Side-chain changes in a nanobody modelled against a Bacteroidota winged helix-turn-helix protein

The surface covered by this nanobody (VHH) is a largely helical face of a winged helix-turn-helix domain-containing protein from Bacteroidota. A helical stretch near the N-terminus supplies much of it, with neighboring helices and loops completing a patch of mixed hydrophobic, polar and charged character. All structures and binding outcomes here are predictions, unsupported by any affinity measurement.

Target sequence, possibly a single domain of the protein: METIRIDSDAGIIWQVINDNKDIKITDLKKQTKMEIKNIYLALGWLARENKVLFSERENELAISLIQ

Starting nanobody: DVQLVESGGGLVQAGGSLRLSCAASGFTFSDYGMYWGRQAPGKGREWVSGINSDGRSTAYASSVKGRFTISRDNAKNTLYLQMNNLKPEDTALYYCVKPGYRPGGSYGLDSPDNYWGQGTQVTVSS

Folding the sequences together gives this model.
């Protein structure tokens, strides 16, 4: 159950990052209506699969896709 | 076998509304996130909207945000797209998409693991 939700959340998160090229965590929350803990779980899932890069923008965590 | 059957397309004037439906079978619908995609004439496929497995989180392409609303009814195995304030640039064949999630796979619309319906045509006249 939890891994099923994380998987479907990861798909949504990936598509939003792809559409925005680079996005801050706070903008991900606004665009997805996702609780912040579930955003981090989805990002961890994507990171383990080598799909995302983390950076800092304006003292805030930002995410982009690995090419 | 996975089946996705879209309906609700048609011809509508700009500013109008349509509601698309997608009847899903052949898999446990509530276990998967779902997408709407579209393909305009002579263009590539475009992701339109997505919804997670329990329907609590949604996302939209910037071109449709504020006008389209994705929803699902897991008891009826049905995905919906409410389209309001339609514009001529929304004219496209609209597809229901089941992601074919696999560890290490691709998340994009062009992933070979995705399942696509036949599509329902939406035509918006000016």
């Amino acid at each position: 159950m939890e891994t099923i939700r994380i998987d479907s959340d990861a798909g949504i998160i990936w598509q939003v990052i792809n559409d925005n090229k680079d996005i801050k965590i706070t903008d991900l929350k606004k665009q997805t209506k996702m609780e912040i803990k579930n955003i981090y779980l989805a990002l961890g899932w994507l990171a383990r699969e080598n799909k995302v890069l983390f950076s800092e923008r304006e003292n805030e965590l930002a995410i982009s896709l690995i090419q | 076998d996975v089946q996705l059957v879209e309906s609700g397309g048609g011809l509508v004037q700009a500013g109008g509304s349509l509601r698309l439906s997608c009847a899903a079978s052949g898999f446990t619908f509530s276990d998967y996130g779902m997408y709407w995609g579209r393909q305009a004439p002579g263009k590539g496929r475009e992701w339109v909207s997505g919804i997670n497995s329990d329907g609590r989180s949604t996302a939209y392409a910037s071109s449709v945000k504020g006008r389209f609303t994705i929803s699902r009814d897991n008891a009826k195995n049905t995905l919906y797209l409410q389209m309001n304030n339609l514009k001529p640039e929304d004219t496209a064949l609209y597809y229901c998409v089941k992601p074919g999630y696999r560890p290490g796979g691709s998340y994009g619309l062009d992933s070979p693991d995705n399942y696509w319906g036949q599509g329902t045509q939406v035509t918006v006249s000016s």

Numbering is sequential along each chain and follows no antibody scheme. Target residues are labelled as such, and all others belong to the nanobody. Each round modifies the running best, initially the starting design.

Round 1 makes p.Asp31Val + p.Ile51Val + p.Ser57Ala. Asp31 in CDR1 rests on target Ile4, while in CDR2 Ile51 grazes target Ile12 and Ser57 lies against target Met34. Predicted binding is essentially unchanged, and the starting design is retained. The new residues keep these contacts, although Tyr35 loses a hydrogen bond to the target Gly11 backbone. The polar groups at 31 and 57 seem dispensable in this setting.

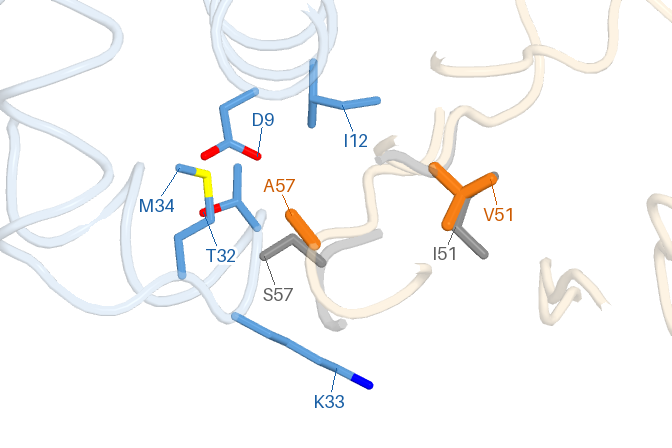
Changes p.Ser57Ala + p.Ile51Val near target Ile12 and Met34, with old side chains gray, new ones orange and target residues blue. The close-ups each come from a single predicted structure, whose polar contacts are dashed; some don't hold up in repeat predictions, and the text doesn't count them.

Round 2 introduces p.Ser30Asp + p.Tyr35His in CDR1. Ser30 has no persistent partner, and Tyr35 hydrogen-bonds to the target Gly11 backbone. The modelled interface improves, making this the running best. His35 trades the hydrogen bond for packing against target Ile12, while Asp30 makes no lasting contact. The smaller ring may fit the helix better here, but neither change is tested alone.

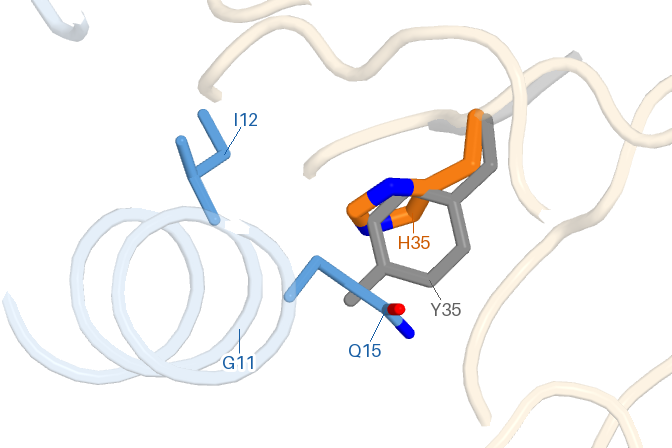
Change p.Tyr35His beside target Gly11, Ile12 and Gln15.

Round 3 tests p.Gly33Ser + p.Thr58Val. Gly33 in CDR1 brushes target Ser8, and Thr58 in CDR2 skims target Gln31, Thr32 and Lys33. The variant is a poorer predicted binder and is set aside. Ser33 meets target Ser8 and Ile12, and Val58 forms a backbone hydrogen bond with target Thr32. However, Asn52 loses its packing and Ser53 a hydrogen bond at target Ser8, suggesting that the added serine crowds CDR2.

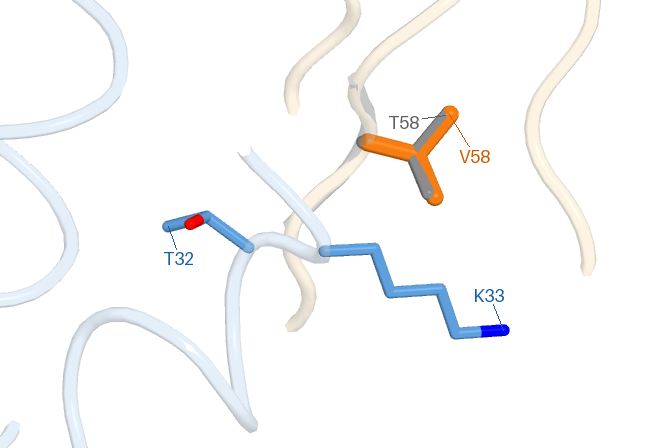
Change p.Thr58Val beside target Thr32 and Lys33.

Round 4 combines p.Arg56Gly + p.Ser57Tyr + p.Gly105Ser + p.Tyr107Phe. Arg56 has no stable contact, Ser57 touches target Met34, and the Gly105 backbone in CDR3 bonds to target Lys51. Tyr107 nestles among target Ala10, Gly11, Trp14, Leu46, Glu49 and Lys51, hydrogen-bonding to target Trp45, Glu49 and, through its backbone, Gln15. Predicted binding is much weaker, and the set is dropped. Tyr57 additionally reaches target Asp9 and Asn38, but Ser105 loses its bond and Phe107 keeps only part of the packing. The missing hydroxyl probably helps seat the ring at 107.

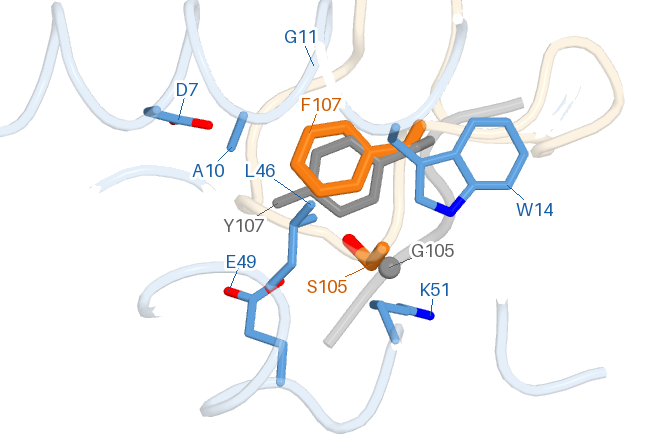
Changes p.Tyr107Phe + p.Gly105Ser among target Trp14, Leu46, Glu49 and Lys51.

In round 5, p.Ser53Gly + p.Tyr107Glu replaces that same tyrosine and a CDR2 serine whose backbone and side chain both bond to target Ser8. The pair is computed to be strongly unfavorable and is discarded. Gly53 keeps only the backbone bond, and Glu107 scarcely reaches target Trp14 and Lys51, although Arg102 gains a salt bridge to target Asp7. A carboxylate likely suits neither the hydrophobic walls of this site nor nearby target Glu49.

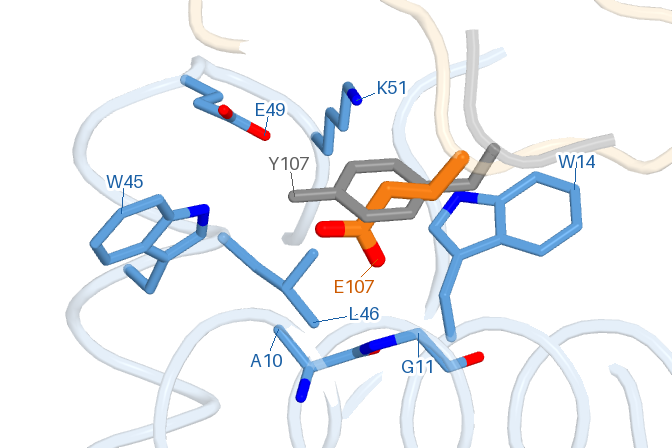
Change p.Tyr107Glu among target Trp14, Trp45, Leu46 and Glu49.

Round 6 applies p.Ser57Thr + p.Leu109Glu, where Ser57 contacts target Met34 and Leu109 in CDR3 grazes target Gln15. The modelled interface deteriorates, so the round 2 design stands. Thr57 adds a hydrogen bond to target Asp9 and packing against target Ile12, while Glu109 remains marginal. His35 and Tyr107 both lose contacts, which may outweigh the local gain.

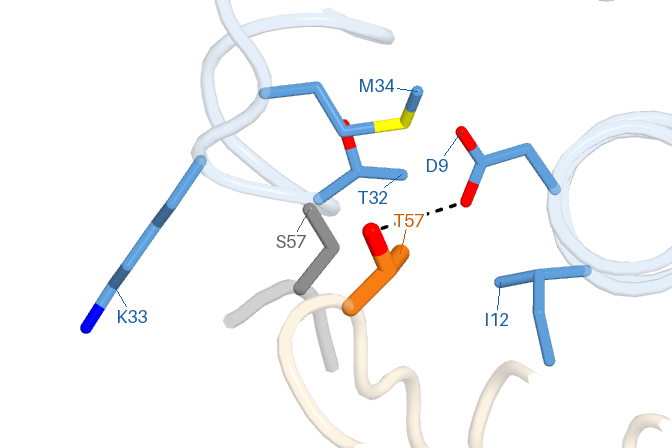
Change p.Ser57Thr near target Asp9, Ile12 and Met34.

Round 7 makes p.His35Tyr + p.Gly50Ser + p.Tyr101Pro. His35 leans on target Ile12, Gly50 in CDR2 just reaches that residue, and Tyr101 in CDR3 brushes target Asp7. Predicted binding is stronger, and all three changes enter the running best. Ser50 lightly touches target Ile12 and Gln15, whereas Tyr35 and Pro101 have no persistent partners. Arg102 settles against target Asp7, but Ser62, Gly105 and Tyr107 lose backbone hydrogen bonds. These contacts do not readily explain the gain; proline might help by stiffening CDR3.

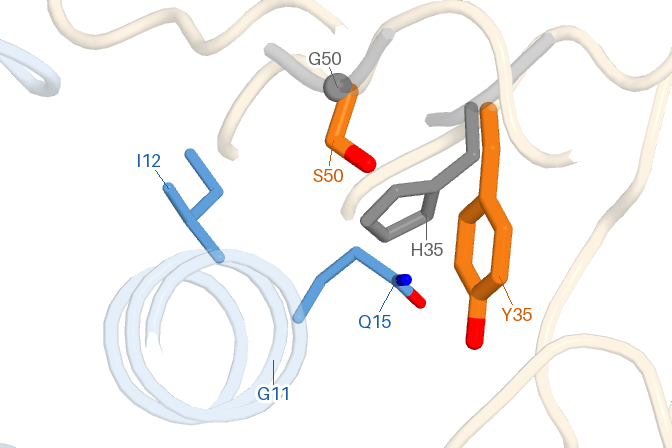
Changes p.His35Tyr + p.Gly50Ser beside target Gly11, Ile12 and Gln15.

Round 8 tests p.Asp30Ser + p.Tyr32His + p.Pro101Ser + p.Ser111Asp. In CDR1, Asp30 skims target Ile4 and Tyr32 target Ser8, while neither CDR3 residue engages the target. This is a poorer predicted binder and is not kept. Among the new residues only Ser30 makes even faint contact. Ser62 and Gly105 recover their bonds, but Arg102 no longer lies against target Asp7, possibly because CDR3 relaxes without proline.

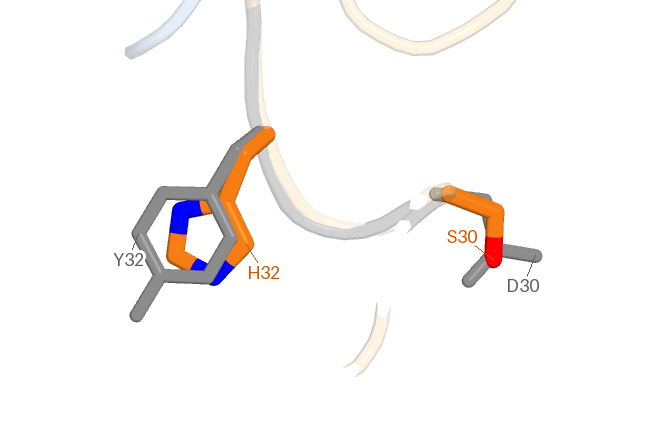
Changes p.Asp30Ser + p.Tyr32His, with no target residue near enough to draw.

Round 9 introduces p.Ser53Tyr + p.Gly105Gln + p.Tyr107Arg. Ser53 bonds to target Ser8, Gly105 grazes target Lys51, and Tyr107 fills the site around target Trp14, Leu46 and Glu49. The modelled interface deteriorates sharply, leaving the round 7 design in place. The nanobody shifts: Tyr53 meets target Arg5, the Gln105 backbone bonds to target Glu49, and Arg107 retains only target Trp14 and Lys51. Asn52 loses its hold on target Ser8, Asp9 and Ile12, suggesting that both CDR2 and CDR3 are unseated.

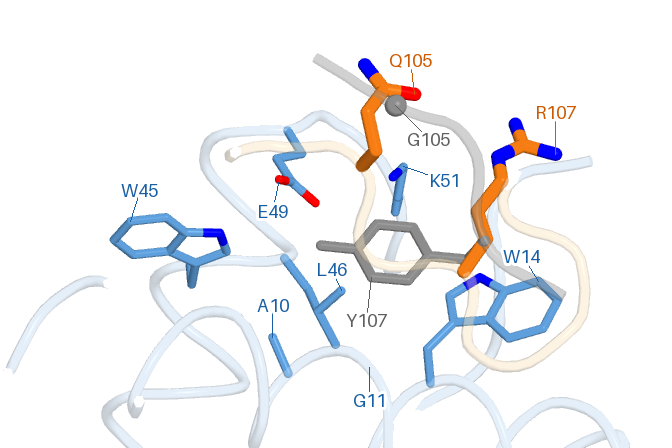
Changes p.Tyr107Arg + p.Gly105Gln among target Trp14, Glu49 and Lys51.

Round 10 combines p.Tyr32His + p.Tyr35His + p.Ser57His + p.Gly108Ile. Tyr32 brushes target Ser8, Tyr35 lacks a steady partner, Ser57 rests on target Met34, and Gly108 in CDR3 skims target Trp14 and Gln15. The result is a better predicted binder and becomes the running best. His57 hydrogen-bonds to target Asp9 and packs against target Asp9, Met34 and Asn38, while Ile108 lies against target Trp14. His32 and His35 make only light contact. Elsewhere, Ser50 closes on target Ile12 and framework Trp47 on target Val16. A polar ring beside a carboxylate and an aliphatic group against an indole are both plausible sources of the gain.

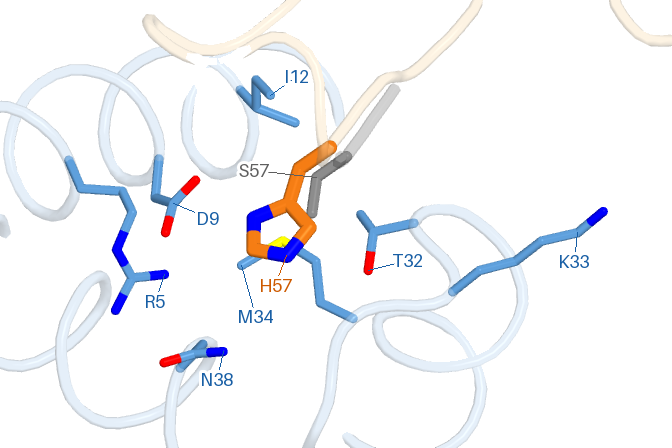
Change p.Ser57His near target Asp9, Met34 and Asn38.

In round 11, p.Ser50Gly + p.Ser53Met replaces the serines that respectively pack against target Ile12 and bond to target Ser8. Predicted binding is far weaker, and neither change is retained. Met53 spreads over target Ile4, Arg5 and Ser8 but keeps only the backbone hydrogen bond, and Asp54 gains a salt bridge to target Arg5. Packing against target Ile12 fades at both 50 and 52. A close fit to the helix appears to matter more than extra contact at its end.

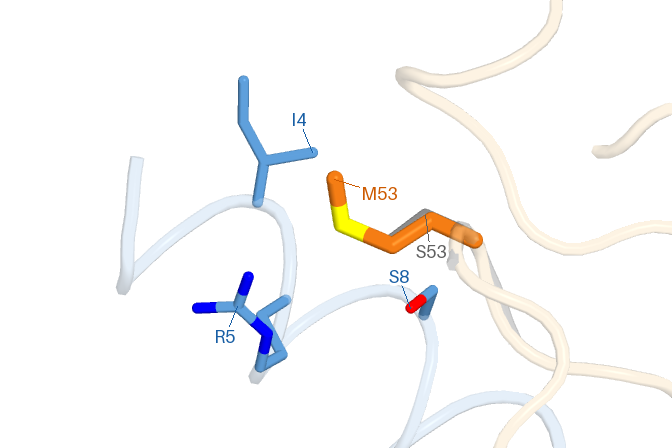
Change p.Ser53Met beside target Ile4, Arg5 and Ser8.

Round 12 applies p.His32Arg + p.Ser50Thr + p.Thr58Asn. His32 grazes target Ser8, Ser50 sits against target Ile12, and Thr58 brushes target Ile12, Gln31 and Thr32. The combination is computed to be highly unfavorable and is dropped. Arg32 just reaches target Asp7, and the other two keep their partners, but Trp47 and Leu109 lose packing against target Val16 and Gln15, respectively. The extra methyl at 50 might wedge the surfaces apart, though the contacts hardly explain so large a decline.

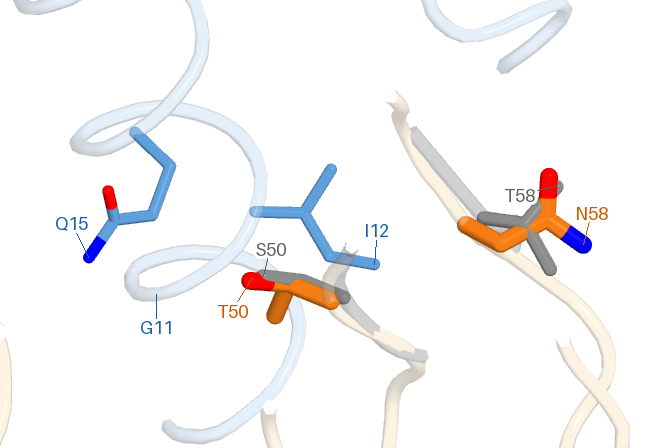
Changes p.Ser50Thr + p.Thr58Asn with target Gly11, Ile12 and Gln15.

Round 13 makes p.Asp30Ser + p.His32Tyr + p.His57Ser. Asp30 and His32 skim target Ile4 and Ser8, respectively, and His57 engages target Asp9, Met34 and Asn38. The variant is a much poorer predicted binder, so the running best holds. The CDR1 contacts stay faint, while Ser57 loses the hydrogen bond and firm packing. This points to His57 as important, without isolating it.

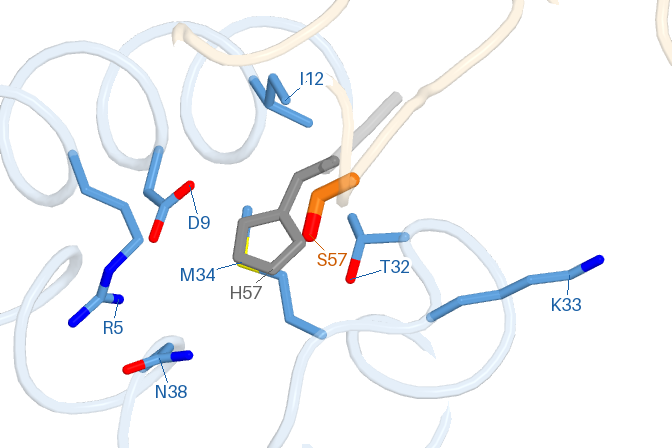
Change p.His57Ser near target Asp9, Met34 and Asn38.

Round 14 tests p.Asn52Phe + p.Ser53Ile + p.Leu109Ile. Asn52 bonds to target Asp9 and lies against target Ser8 and Ile12, Ser53 bonds to target Ser8, and Leu109 rests on target Gln15. Predicted binding is much weaker, and the set is discarded. No reliable bound arrangement emerges. Bulky hydrophobic groups at 52 and 53 cannot supply the former side-chain hydrogen bonds, which is a likely cause.

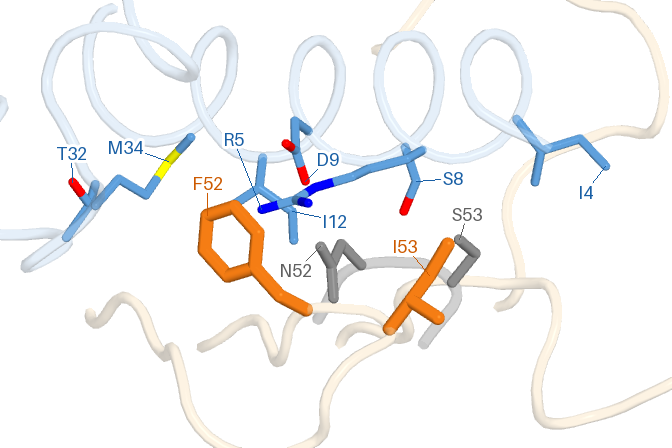
Changes p.Asn52Phe + p.Ser53Ile near target Ser8, Asp9 and Ile12.

Round 15 introduces p.Ile51Trp + p.His57Arg + p.Arg102Lys. Ile51 grazes target Ile12, His57 bonds to target Asp9, and Arg102 in CDR3 now forms salt bridges with target Asp7 and Glu49. The modelled interface deteriorates severely, and the changes are set aside. The nanobody's placement is too uncertain to assign contacts. Tryptophan may distort CDR2, and lysine may span the two carboxylates less well than arginine.

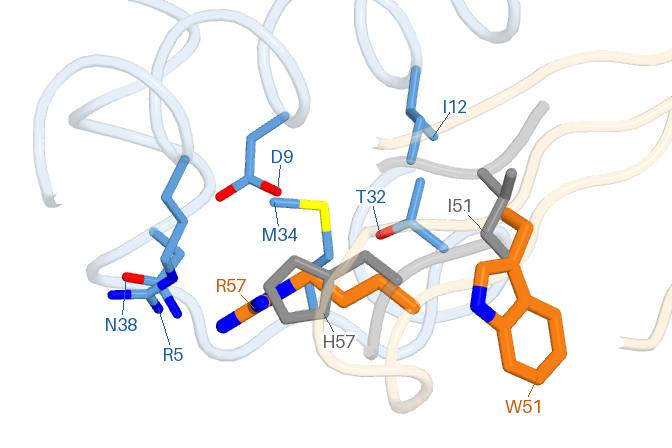
Changes p.His57Arg + p.Ile51Trp near target Asp9, Ile12 and Met34.

Round 16 combines p.His35Tyr + p.Ser50Gly + p.His57Tyr + p.Leu109Gly. His35 brushes target Gln15, Leu109 packs against it, Ser50 meets target Ile12, and His57 occupies its site at target Asp9. These changes are computed to be very unfavorable and are not carried forward. The complex cannot be modelled with confidence. The two glycines plausibly remove packing along the target helix and loosen their loops.

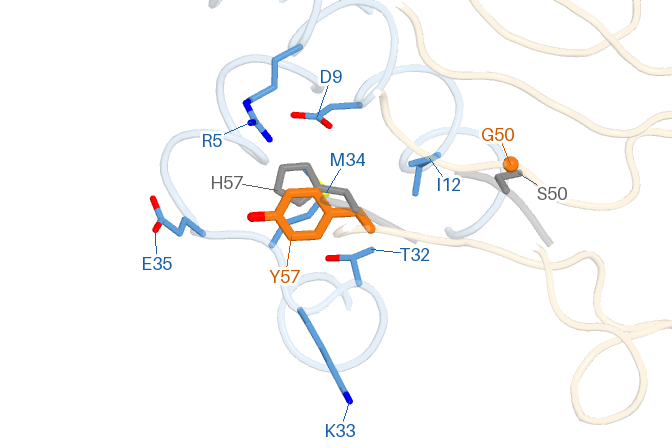
Changes p.His57Tyr + p.Ser50Gly near target Asp9, Ile12 and Met34.

Round 17 applies p.His57Phe + p.Arg102Leu + p.Tyr107Lys. All three old residues bond to target carboxylates: His57 to target Asp9, Arg102 to target Asp7 and Glu49, and Tyr107 to target Glu49. Predicted binding is far weaker, and the running best is unchanged. No dependable binding geometry is found, presumably because Phe57 and Leu102 cannot make those polar interactions and Lys107 lacks a ring.

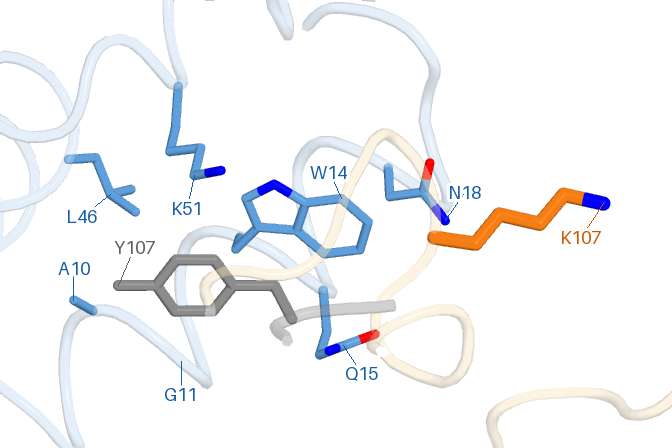
Change p.Tyr107Lys, with the variant superimposed on the earlier design's pose, near target Trp14, Leu46 and Lys51.

The overall best is the round 10 design, a far better predicted binder than the start, with a confidently modelled interface. It carries p.Ser30Asp + p.Tyr32His + p.Tyr35His + p.Gly50Ser + p.Ser57His + p.Tyr101Pro + p.Gly108Ile.

Final nanobody: DVQLVESGGGLVQAGGSLRLSCAASGFTFDDHGMHWGRQAPGKGREWVSSINSDGRHTAYASSVKGRFTISRDNAKNTLYLQMNNLKPEDTALYYCVKPGPRPGGSYILDSPDNYWGQGTQVTVSS

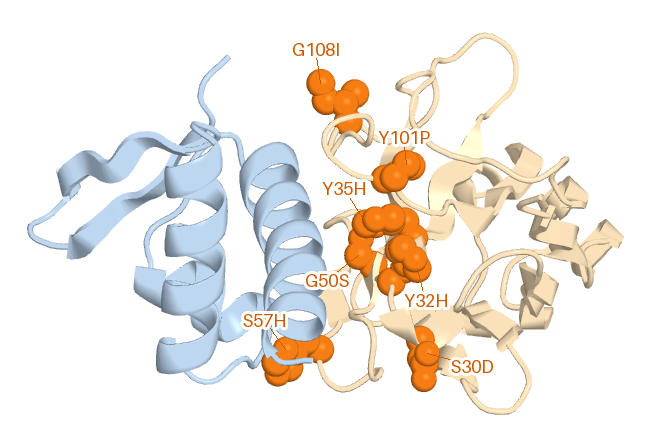
The whole final complex, with the target pale blue, the nanobody pale orange and side chains that differ from the start as orange spheres.

Because changes always come in groups, preferences at single positions are inferences. In CDR3, the predictions favor tyrosine at 107, with its ring against target Trp14 and Leu46 and its hydroxyl toward target Glu49. Around it they favor Arg102 bridging target Asp7 and Glu49, and aliphatic Ile108 and Leu109 over target Trp14 and Gln15. In CDR2 they favor compact polar residues: Ser50 against target Ile12, Asn52 and Ser53 bonding to target Asp9 and Ser8, and His57 pairing a bond to target Asp9 with packing against target Met34 and Asn38. Asp31 and framework Trp47 and Ser62 complete the interface, while position 35 shows no consistent preference between histidine and tyrosine. The predictions argue against charged residues or phenylalanine at 107, bulky groups at 52 and 53, glycine or threonine in place of Ser50, and new contacts gained at the expense of the fit along the target helix.